# Antibody Fv variants against a TfoX N-terminal domain-containing protein

## Target and binding site

The target is a TfoX N-terminal domain-containing protein from Rhodobacterales; the sequence shown may be one domain of it. TfoX proteins are best known as regulators of natural competence, the uptake of DNA by bacteria.

Target sequence: MRTQADIRAILERLAEAEPDLTVKGKKTPYLAVNGNMFAFIDPEAALCLRFAEADRAALAAQFGVGPVMQYGAVMRGYVALPSAVISDDARLTELFARCVDRARALKPKPTER

The binder is an antibody Fv, made of a heavy-chain variable domain (VH) and a light-chain variable domain (VL). Residues are numbered sequentially along each chain shown, not by an antibody numbering scheme.

Starting design: VH: EVQLVQSGPELKKPGASVKVSCKASGYRFKRYAINWVRQAPGQGLEWMGWILASFGKTTYADDFKGRFVFSLDTSVSTAYLQISSLKAEDTAVYYCERYSWLDNWGQGTLVTVSS VL: DIQVTQSPSSLSASVGDRVTITCITSTDKLNYTNWYQQKPGKVPKLLISGATTLQPGVPSRFSGSGSGTDFTLTISSLQPEDVATYYCLQTINNLSTFGQGTKVEIK

Computed backbone of the complex, before any changes:
Amino acid sequence: MRTQADIRAILERLAEAEPDLTVKGKKTPYLAVNGNMFAFIDPEAALCLRFAEADRAALAAQFGVGPVMQYGAVMRGYVALPSAVISDDARLTELFARCVDRARALKPKPTER
Amino acid sequence: EVQLVQSGPELKKPGASVKVSCKASGYRFKRYAINWVRQAPGQGLEWMGWILASFGKTTYADDFKGRFVFSLDTSVSTAYLQISSLKAEDTAVYYCERYSWLDNWGQGTLVTVSS
Amino acid sequence: DIQVTQSPSSLSASVGDRVTITCITSTDKLNYTNWYQQKPGKVPKLLISGATTLQPGVPSRFSGSGSGTDFTLTISSLQPEDVATYYCLQTINNLSTFGQGTKVEIK
């Protein structure tokens, strides 16, 4: 079973393939670009990635997962990746690239978590 | 516009080696694995394995462990397939393909091994 | 290695017919399933990724379904330009396996 530190190390390796991405946060490690968060690791070591809604819906159905929640709120656009997906390196890096491309296309906004 | 451009056809004798190149453009090379796929004349597609720069990882299908070696040169965004100790049954078209949601295949490289 | 059984090996159908092609995998884990079309002398073309996602520019008569071990490619109304060989690709745990292919012909 992977710990939050194990998942953080994976997210850092994914970020190394991208310009200007550095994993931030202590309790909730995350990535953002232009002020738009697109990845985080929850307290139970789930890696959550943000997609366009059509992609989110398709992936959630494929994985058999429900909405991502933080502090009782639905985290719009996020999908929690199953352990089997995280273990498949080519699929993981492809999913990451997809969420990065979506995030880079968004309008910049003031820095916020 | 993503492109994968492969080196030209090769005619080899049994026992020789060949190195097929696959030059990628139009995307960040390290983001995606490069699959290698073989198709012998009149036969179906065979997945040979993949190579992924961002994790420094290479995976081979069982039938391709040994004489088949994948490598990368990230400075020129190029993947390579090297086949040593060529046999007649290695005669095939060899494709590189970017592993992604979006379709990107090289044009294929015919390697012919004849005595 | 993943074992994949694609059926049928070939089929012949009339223009307008509904065609179904199936791939069955040896594992019931999360499989990432793609469907490819290959016309003679051409490179393969991705039709559907992730079992159900239709690729840009692919006609809507193509669809994919399935989960677990059973996956299906459907052509709702076969057209003359659909004559080709179709392959599924199953991926899990860093390994992939193509089905053996299904040759589709017009009667």

The site on the target is mostly helical. One part runs from Arg13 to Ala17 and continues into the loop residues Glu18 and Pro19. Another comprises Gln62 and Phe63. The largest runs from Pro82 to Arg104, with loop residues at Pro82 and Asp88. The surface is strongly mixed: acidic residues (Glu18, Asp88, Asp89, Glu94, Asp101) alternate with basic ones (Arg13, Arg91, Arg98, Arg104), and small nonpolar patches lie at Ala17, Ala84, Ala90 and Ala97.

In the starting model, VH lies over the Arg13 to Pro19 stretch and much of the long helical region, while VL covers the area around Pro82, Asp88 and Arg91. Both the structures and the rankings below are computed predictions; no binding has been measured. Each design carries one swap and is compared with the parent sequence, meaning the best-ranked sequence at that point.

## VH p.Lys30Ile

Lys30 is in CDR-H1, near the target's Ala17. In the starting design, which is the first parent sequence, it makes no steady contact with the target. The swap replaces its long, charged side chain with a branched, nonpolar one.

This design outperforms the parent sequence in silico, and Ile30 is carried forward. The new side chain rests against the target's Ala17. A likely reason is that a nonpolar residue suits this small nonpolar patch better than a charged one.

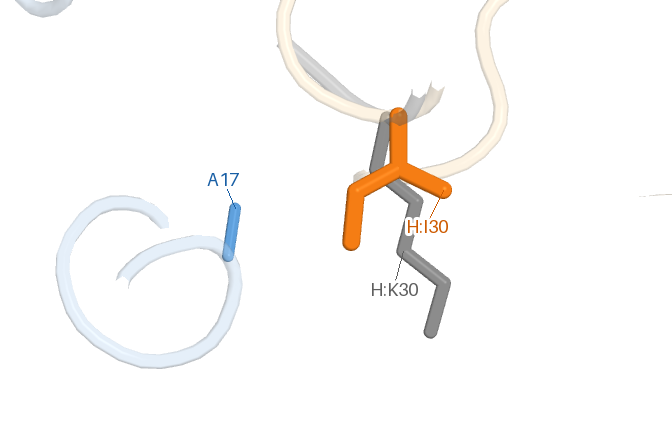
Close-up of VH p.Lys30Ile, with the old side chain in gray, the new one in orange and the target's Ala17 in blue. Dashes in these pictures mark polar contacts in a single prediction; only those that persist from model to model count as bonds in the text.

## VH p.Trp101Ser

Trp101 sits in CDR-H3. Its backbone hydrogen-bonds to the target's Glu94, and its large ring lies against Glu94 and Arg98. Serine is far smaller and polar.

The swap is predicted to boost binding over the parent sequence, so Ser101 joins Ile30 in the new parent. The backbone hydrogen bond to Glu94 remains, and the serine side chain adds a hydrogen bond to the same residue, while the contact with Arg98 disappears. Next to a charged glutamate, a small polar group probably serves better than a bulky aromatic one.

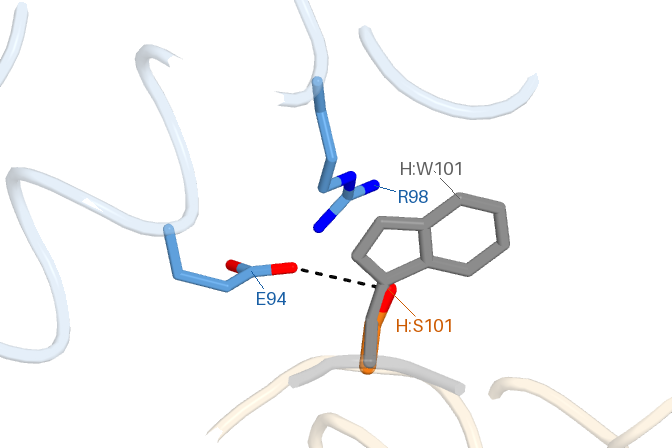
Close-up of VH p.Trp101Ser with the target's Glu94 and Arg98.

## VL p.Leu30Ile

Leu30, in CDR-L1, touches the target's Phe63, Pro82 and Ala84. Isoleucine is equally nonpolar and the same size, but branches closer to the backbone.

The swap is predicted to be tolerated, ranking level with the parent sequence, which keeps Leu30. Ile30 still meets Phe63 and Pro82 but no longer reaches Ala84. The similarity of the two side chains probably explains the small effect.

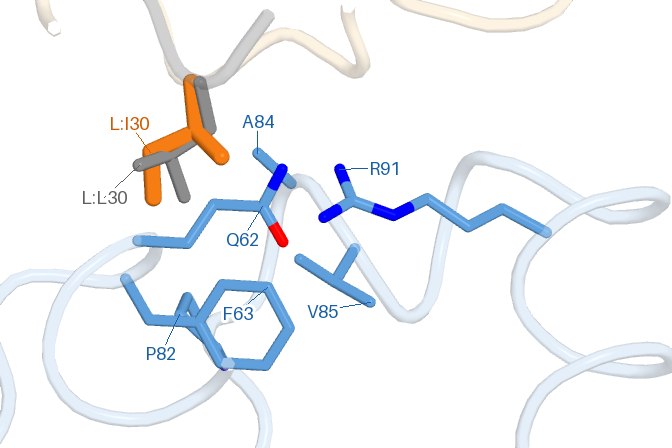
Close-up of VL p.Leu30Ile with the target's Gln62, Phe63, Pro82, Ala84, Val85 and Arg91.

## VH p.Ala33Tyr

Ala33 lies at the end of CDR-H1 and only grazes the target's Ala90. Tyrosine puts a large aromatic ring with a hydroxyl group in place of a single methyl group.

The swap is predicted to be highly damaging, and Ala33 stays. The model does not settle on a reliable placement for the mutant, so its contacts cannot be read. Size is the plainest suspect: there may be no room here for a large ring.

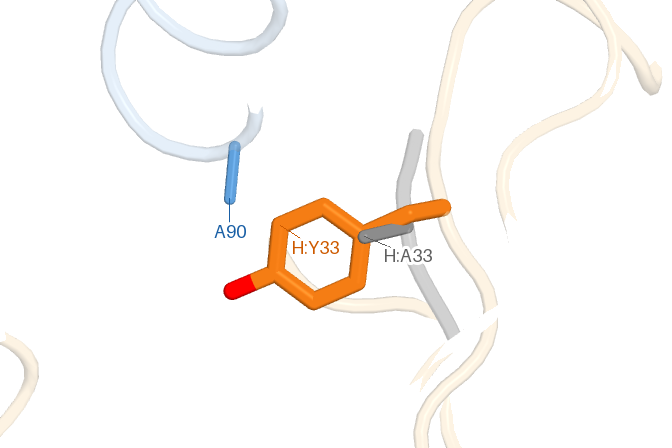
Close-up of VH p.Ala33Tyr with the target's Ala90.

## VL p.Asn31Ile

Asn31, in CDR-L1, has only a marginal contact with the target's Gln62. The swap exchanges a polar amide for a nonpolar side chain.

Predicted binding is essentially unchanged, and the parent sequence is retained. Ile31 makes no steady contact of its own, although VH Lys57 now also lies against the target's Asp89. The side chain at this position seems to sit too far out to matter much, whether polar or nonpolar.

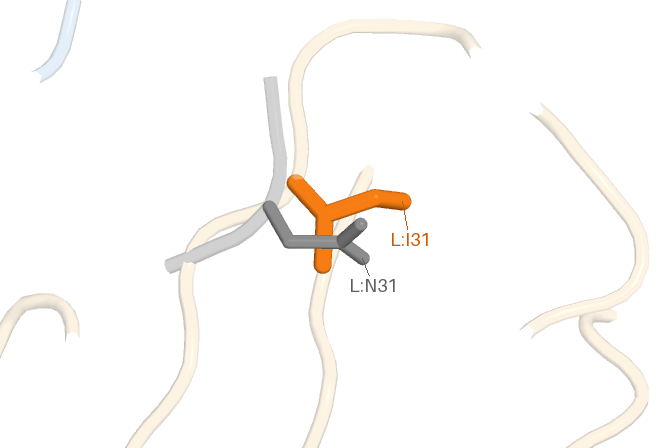
Close-up of VL p.Asn31Ile, with no target residue close enough to be drawn.

## VL p.Asn94Asp

Asn94, in CDR-L3, is densely connected. Its side chain hydrogen-bonds to the backbone of the target's Ser87 and Asp89 and to the side chain of Asp89, its backbone hydrogen-bonds to Asp88, and it lies against both aspartates. Aspartate has nearly the same size and shape but carries a negative charge.

The predicted effect is strongly negative, so Asn94 is kept. Asp94 still touches Asp88 and Asp89 and hydrogen-bonds to the backbone of Asp89 and Ala90, and VH Lys57 gains packing on Asp89. However, the new charge now sits close to two like charges, and repulsion is the probable cause of the drop.

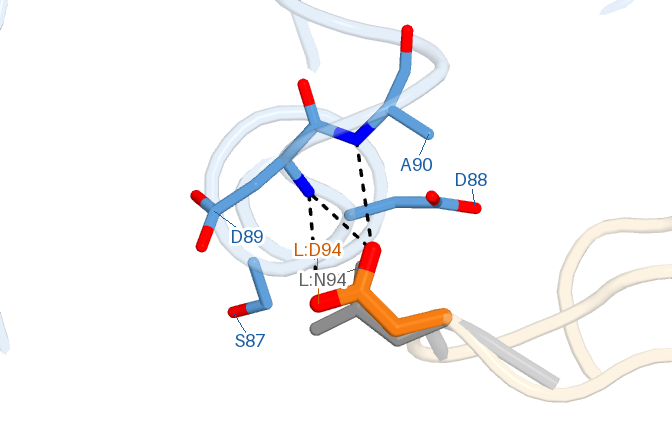
Close-up of VL p.Asn94Asp with the target's Ser87, Asp88, Asp89 and Ala90.

## VH p.Trp50Phe

Trp50, in CDR-H2, lies against the target's Asp89 and Ala90. Phenylalanine keeps an aromatic ring but a smaller one.

This design ranks about equal to the parent sequence, which remains in place. Phe50 holds on to Ala90 and loses Asp89, and the backbone hydrogen bond from VH Arg31 to the target's Thr93 is also absent. An aromatic ring of either size seems to be enough beside Ala90.

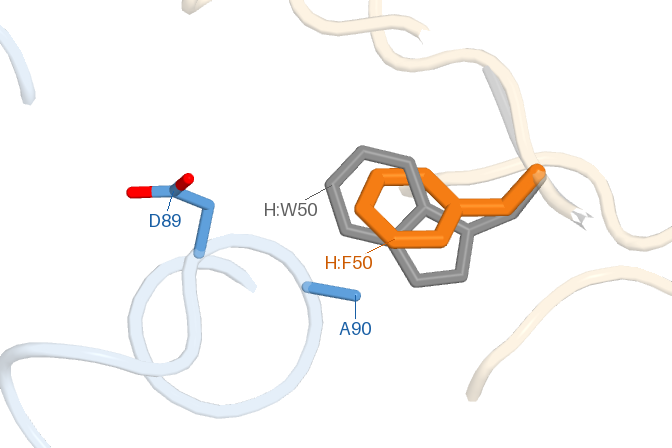
Close-up of VH p.Trp50Phe with the target's Asp89 and Ala90.

## VH p.Ile30Thr

This swap returns to CDR-H1, where Ile30 rests against the target's Ala17. Threonine is also branched, but it is smaller and has a hydroxyl group.

It ranks far lower than the parent sequence, and Ile30 stays. Thr30 has no steady contact with the target. The backbone hydrogen bond from VH Arg31 to Thr93 and the packing of VH Phe55 on Leu92 are missing as well. The smaller, more polar side chain probably cannot replace the nonpolar contact with Ala17.

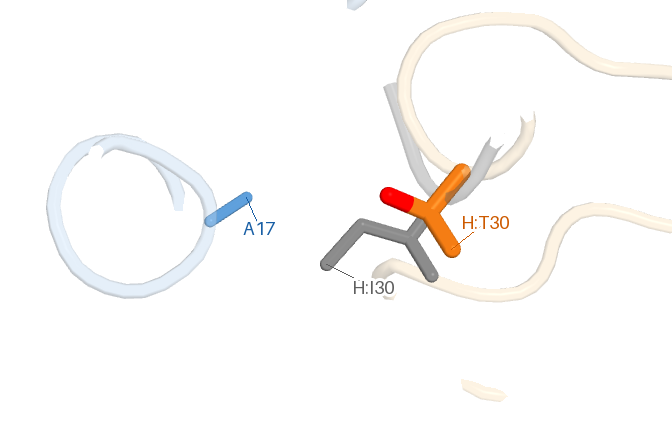
Close-up of VH p.Ile30Thr with the target's Ala17.

## VL p.Tyr32Trp

Tyr32, in CDR-L1, lies against the target's Arg91. Tryptophan offers a larger aromatic surface.

The design neither gains nor loses appreciably in predicted binding, and Tyr32 is retained. Trp32 keeps Arg91 and reaches Leu59, Gln62 and Phe63. Elsewhere, VH Phe55 loses Leu92, VH Tyr99 loses Glu94, and VL Asn94 loses its hydrogen bond to the side chain of Asp89. The new contacts and the lost ones may roughly cancel.

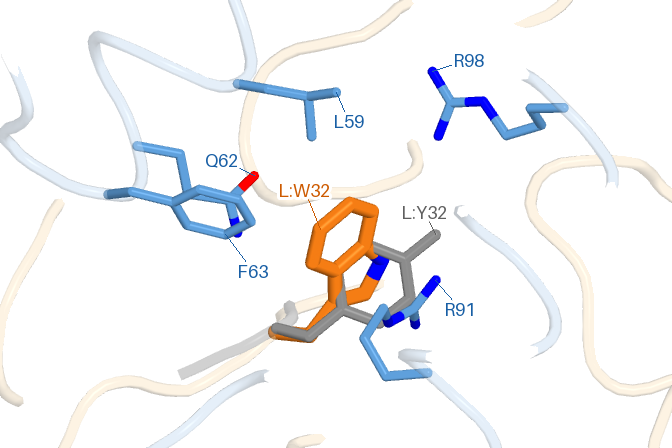
Close-up of VL p.Tyr32Trp with the target's Leu59, Gln62, Phe63, Arg91 and Arg98.

## VH p.Tyr99Phe

Tyr99, in CDR-H3, touches the target's Ala90, Arg91 and Glu94. The swap removes only its hydroxyl group.

It is predicted to be tolerated, with no clear advantage over the parent sequence, so Tyr99 remains. Phe99 meets the same three target residues. The ring therefore appears to supply the useful contact, with little contribution from the hydroxyl.

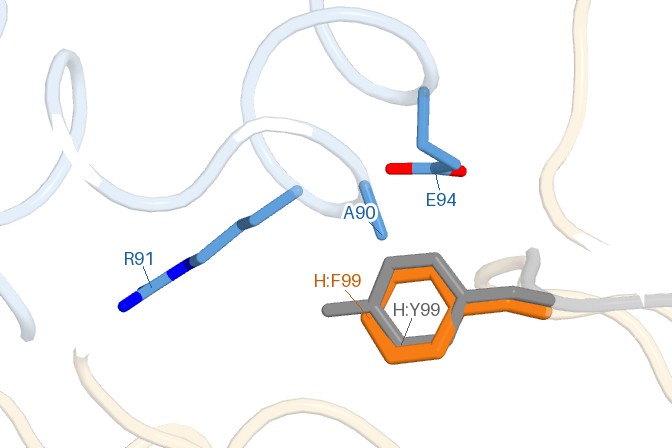
Close-up of VH p.Tyr99Phe with the target's Ala90, Arg91 and Glu94.

## VH p.Tyr32Arg

Tyr32, in CDR-H1, lies against the target's Glu94 and Ala97. Arginine replaces the aromatic ring with a long, positively charged chain, which might seem suited to a neighboring glutamate.

The swap is predicted to diminish binding severely, and Tyr32 stays. Arg32 still touches Glu94 but forms no salt bridge with it, and it loses Ala97. Neighboring VH Arg31 shifts too: it gains contact with Glu18 and a side-chain hydrogen bond to the backbone of Ala97, but loses its backbone hydrogen bond to Thr93. VH Phe55 also loses Leu92. Loss of the aromatic surface is a plausible cause, though these contacts do not fully account for so large a drop.

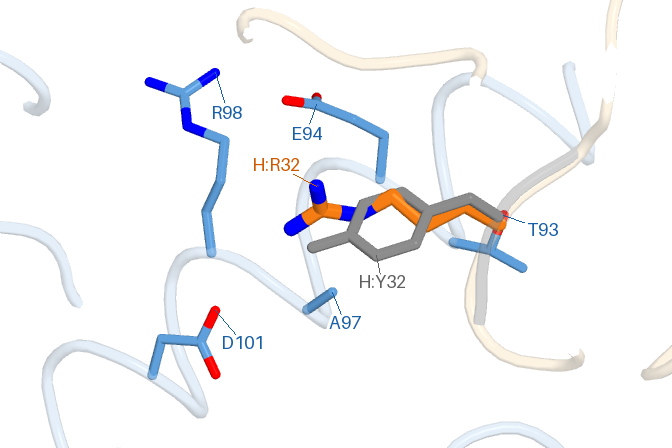
Close-up of VH p.Tyr32Arg with the target's Thr93, Glu94, Ala97, Arg98 and Asp101.

## VH p.Arg31Met

Arg31, in CDR-H1, forms salt bridges with the target's Glu18 and Asp101. It also lies against Ala97, hydrogen-bonds to Thr93 through its backbone, and sits near the like-charged Arg104. Methionine is long and flexible but uncharged.

The design underperforms the parent sequence in silico, and Arg31 is kept. Met31 packs against Ala17, Glu18 and Ala97 and retains the backbone hydrogen bond to Thr93. VH Arg28 takes up a salt bridge with Glu18, but nothing replaces the one with Asp101. That missing charge pair is a likely reason for the decline.

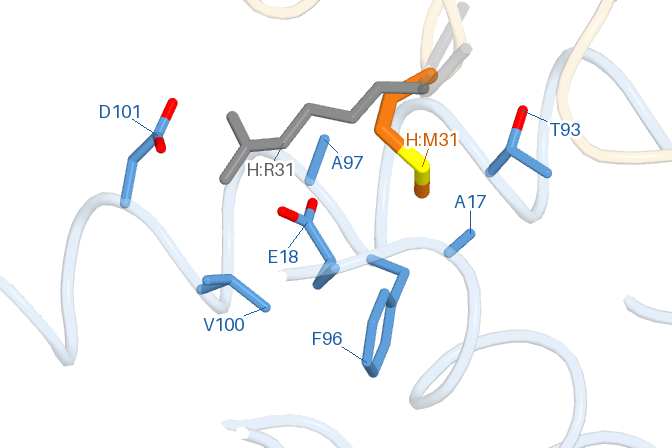
Close-up of VH p.Arg31Met with the target's Ala17, Glu18, Thr93, Phe96, Ala97, Val100 and Asp101.

## VH p.Phe55Leu

Phe55, in CDR-H2, makes broad contact with the target's Arg13, Leu14, Asp89, Leu92 and Thr93, and its backbone hydrogen-bonds to Arg13. Leucine is also nonpolar, but smaller and without a ring.

The swap ranks lower than the parent sequence, which is unchanged. Leu55 touches only Arg13, without the backbone hydrogen bond, and VH Arg31 loses its own backbone hydrogen bond to Thr93. The smaller side chain probably covers too little of this surface.

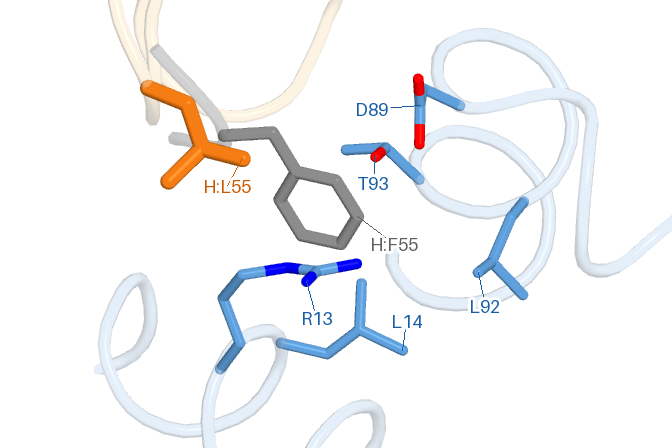
Close-up of VH p.Phe55Leu with the target's Arg13, Leu14, Asp89, Leu92 and Thr93.

## VH p.Ile30Lys

This swap restores the original lysine in place of Ile30, the residue that contacts the target's Ala17, while Ser101 remains in CDR-H3.

It is predicted to be severely damaging relative to the parent sequence, and Ile30 stays. Lys30 makes no steady contact, and the backbone hydrogen bond from VH Arg31 to Thr93 is lost. As with threonine, the probable problem is the loss of a nonpolar partner for Ala17.

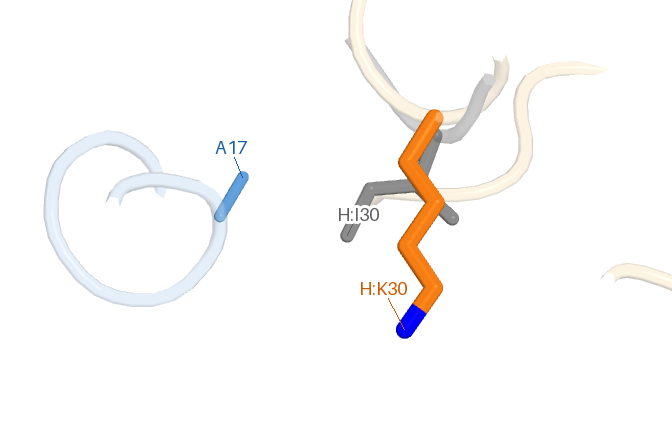
Close-up of VH p.Ile30Lys with the target's Ala17.

## VH p.Leu52Phe

Leu52, in CDR-H2, lies against the target's Asp89 and Thr93. Phenylalanine is nonpolar too, but bulkier and aromatic.

The predicted effect is strongly negative, and Leu52 is retained. Phe52 touches the same two residues, yet its surroundings change: VH Arg31 loses its backbone hydrogen bond to Thr93, VH Tyr32 loses Glu94, and VH Phe55 loses Leu92. The extra bulk may disturb these neighbors, although the contacts alone do not settle the matter.

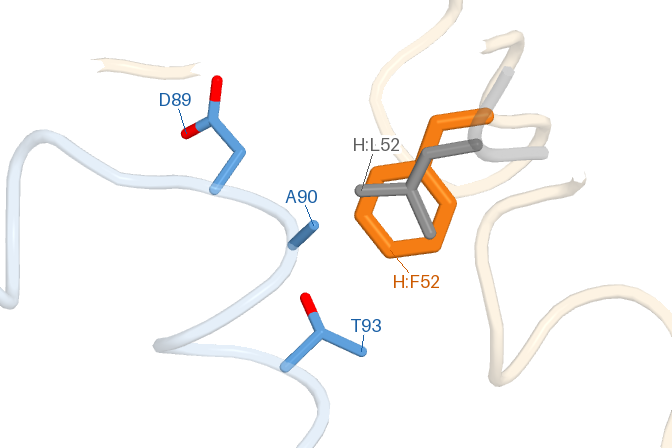
Close-up of VH p.Leu52Phe with the target's Asp89, Ala90 and Thr93.

## VH p.Phe55Glu

The last swap revisits Phe55, with its broad contacts from Arg13 to Thr93 on the target. Glutamate replaces the nonpolar ring with a negatively charged chain.

This design ranks far below the parent sequence, so Phe55 remains. Glu55 only skims Arg13 and forms no salt bridge with it. VH Lys57 gains packing on Asp89, but VH Leu52 loses its contact there, and the backbone hydrogen bond from VH Arg31 to Thr93 disappears. A charged side chain is probably a poor substitute for the nonpolar ring.

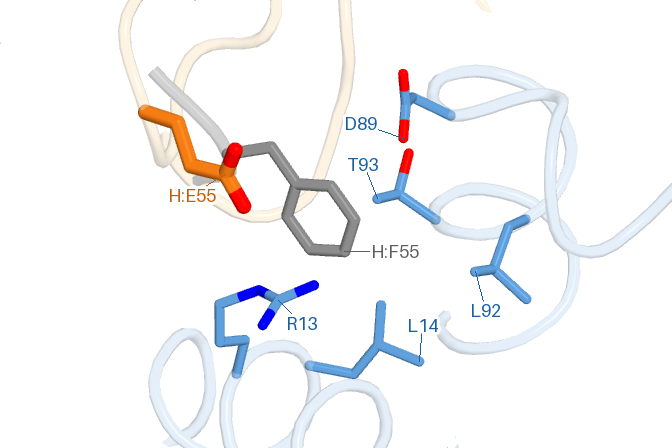
Close-up of VH p.Phe55Glu with the target's Arg13, Leu14, Asp89, Leu92 and Thr93.

## Final design

The best-ranked design carries VH p.Lys30Ile/Trp101Ser and keeps the starting VL unchanged. It is predicted to bind far better than the starting design, and its modelled interface is confident. Each of the two swaps improves the ranking when it is introduced.

Final design: VH: EVQLVQSGPELKKPGASVKVSCKASGYRFIRYAINWVRQAPGQGLEWMGWILASFGKTTYADDFKGRFVFSLDTSVSTAYLQISSLKAEDTAVYYCERYSSLDNWGQGTLVTVSS VL: DIQVTQSPSSLSASVGDRVTITCITSTDKLNYTNWYQQKPGKVPKLLISGATTLQPGVPSRFSGSGSGTDFTLTISSLQPEDVATYYCLQTINNLSTFGQGTKVEIK

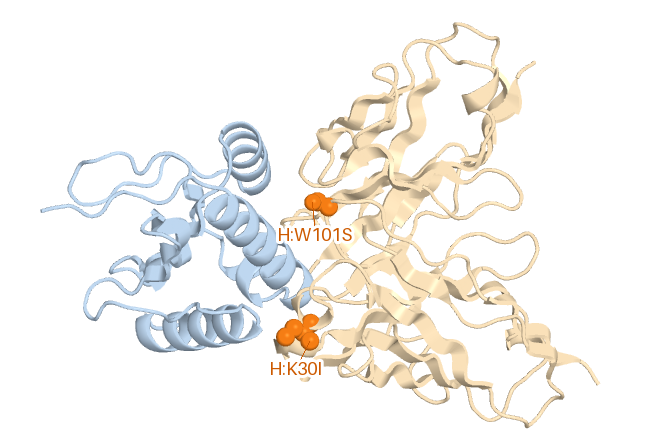
The whole final complex, with the target in pale blue, the binder in pale orange and the side chains that differ from the start as orange spheres.

## What this target wants from a binder

The predictions favor a VH that matches each small region of this mixed surface with its own chemistry. Beside the target's Ala17, position 30 favors a nonpolar side chain: isoleucine ranks above both lysine and threonine. Position 55 favors a large aromatic ring spanning Arg13 to Thr93, since leucine is worse and glutamate much worse. Position 52 favors leucine over the bulkier phenylalanine, and position 33 favors a small residue over tyrosine.

Charge matters where it has a partner. Arginine at VH position 31 is favored opposite Glu18 and Asp101, whereas arginine at position 32 is a poor replacement for tyrosine despite the nearby Glu94. At position 101, a small polar serine beside Glu94 is favored over tryptophan. VH Lys57 pairs with Asp89 and VH Arg28 contacts the Ala17 to Pro19 stretch, but neither position is varied here, so their importance remains open.

On the VL side, position 94 favors a neutral side chain that can hydrogen-bond around Ser87 to Asp89; a negative charge there is best avoided. Other positions look more permissive. VH 50 and 99 accept a change of aromatic residue, as does VL 32, while VL 30 accepts either leucine or isoleucine. VL 31 tolerates the loss of its polar group.

Overall, the predictions advise against placing negative charge near Asp88 and Asp89, polar or charged side chains against Ala17, and extra bulk at VH positions 33 and 52. They also show that keeping a contact is not sufficient: Phe52 touches the same target residues as Leu52 and still ranks far lower.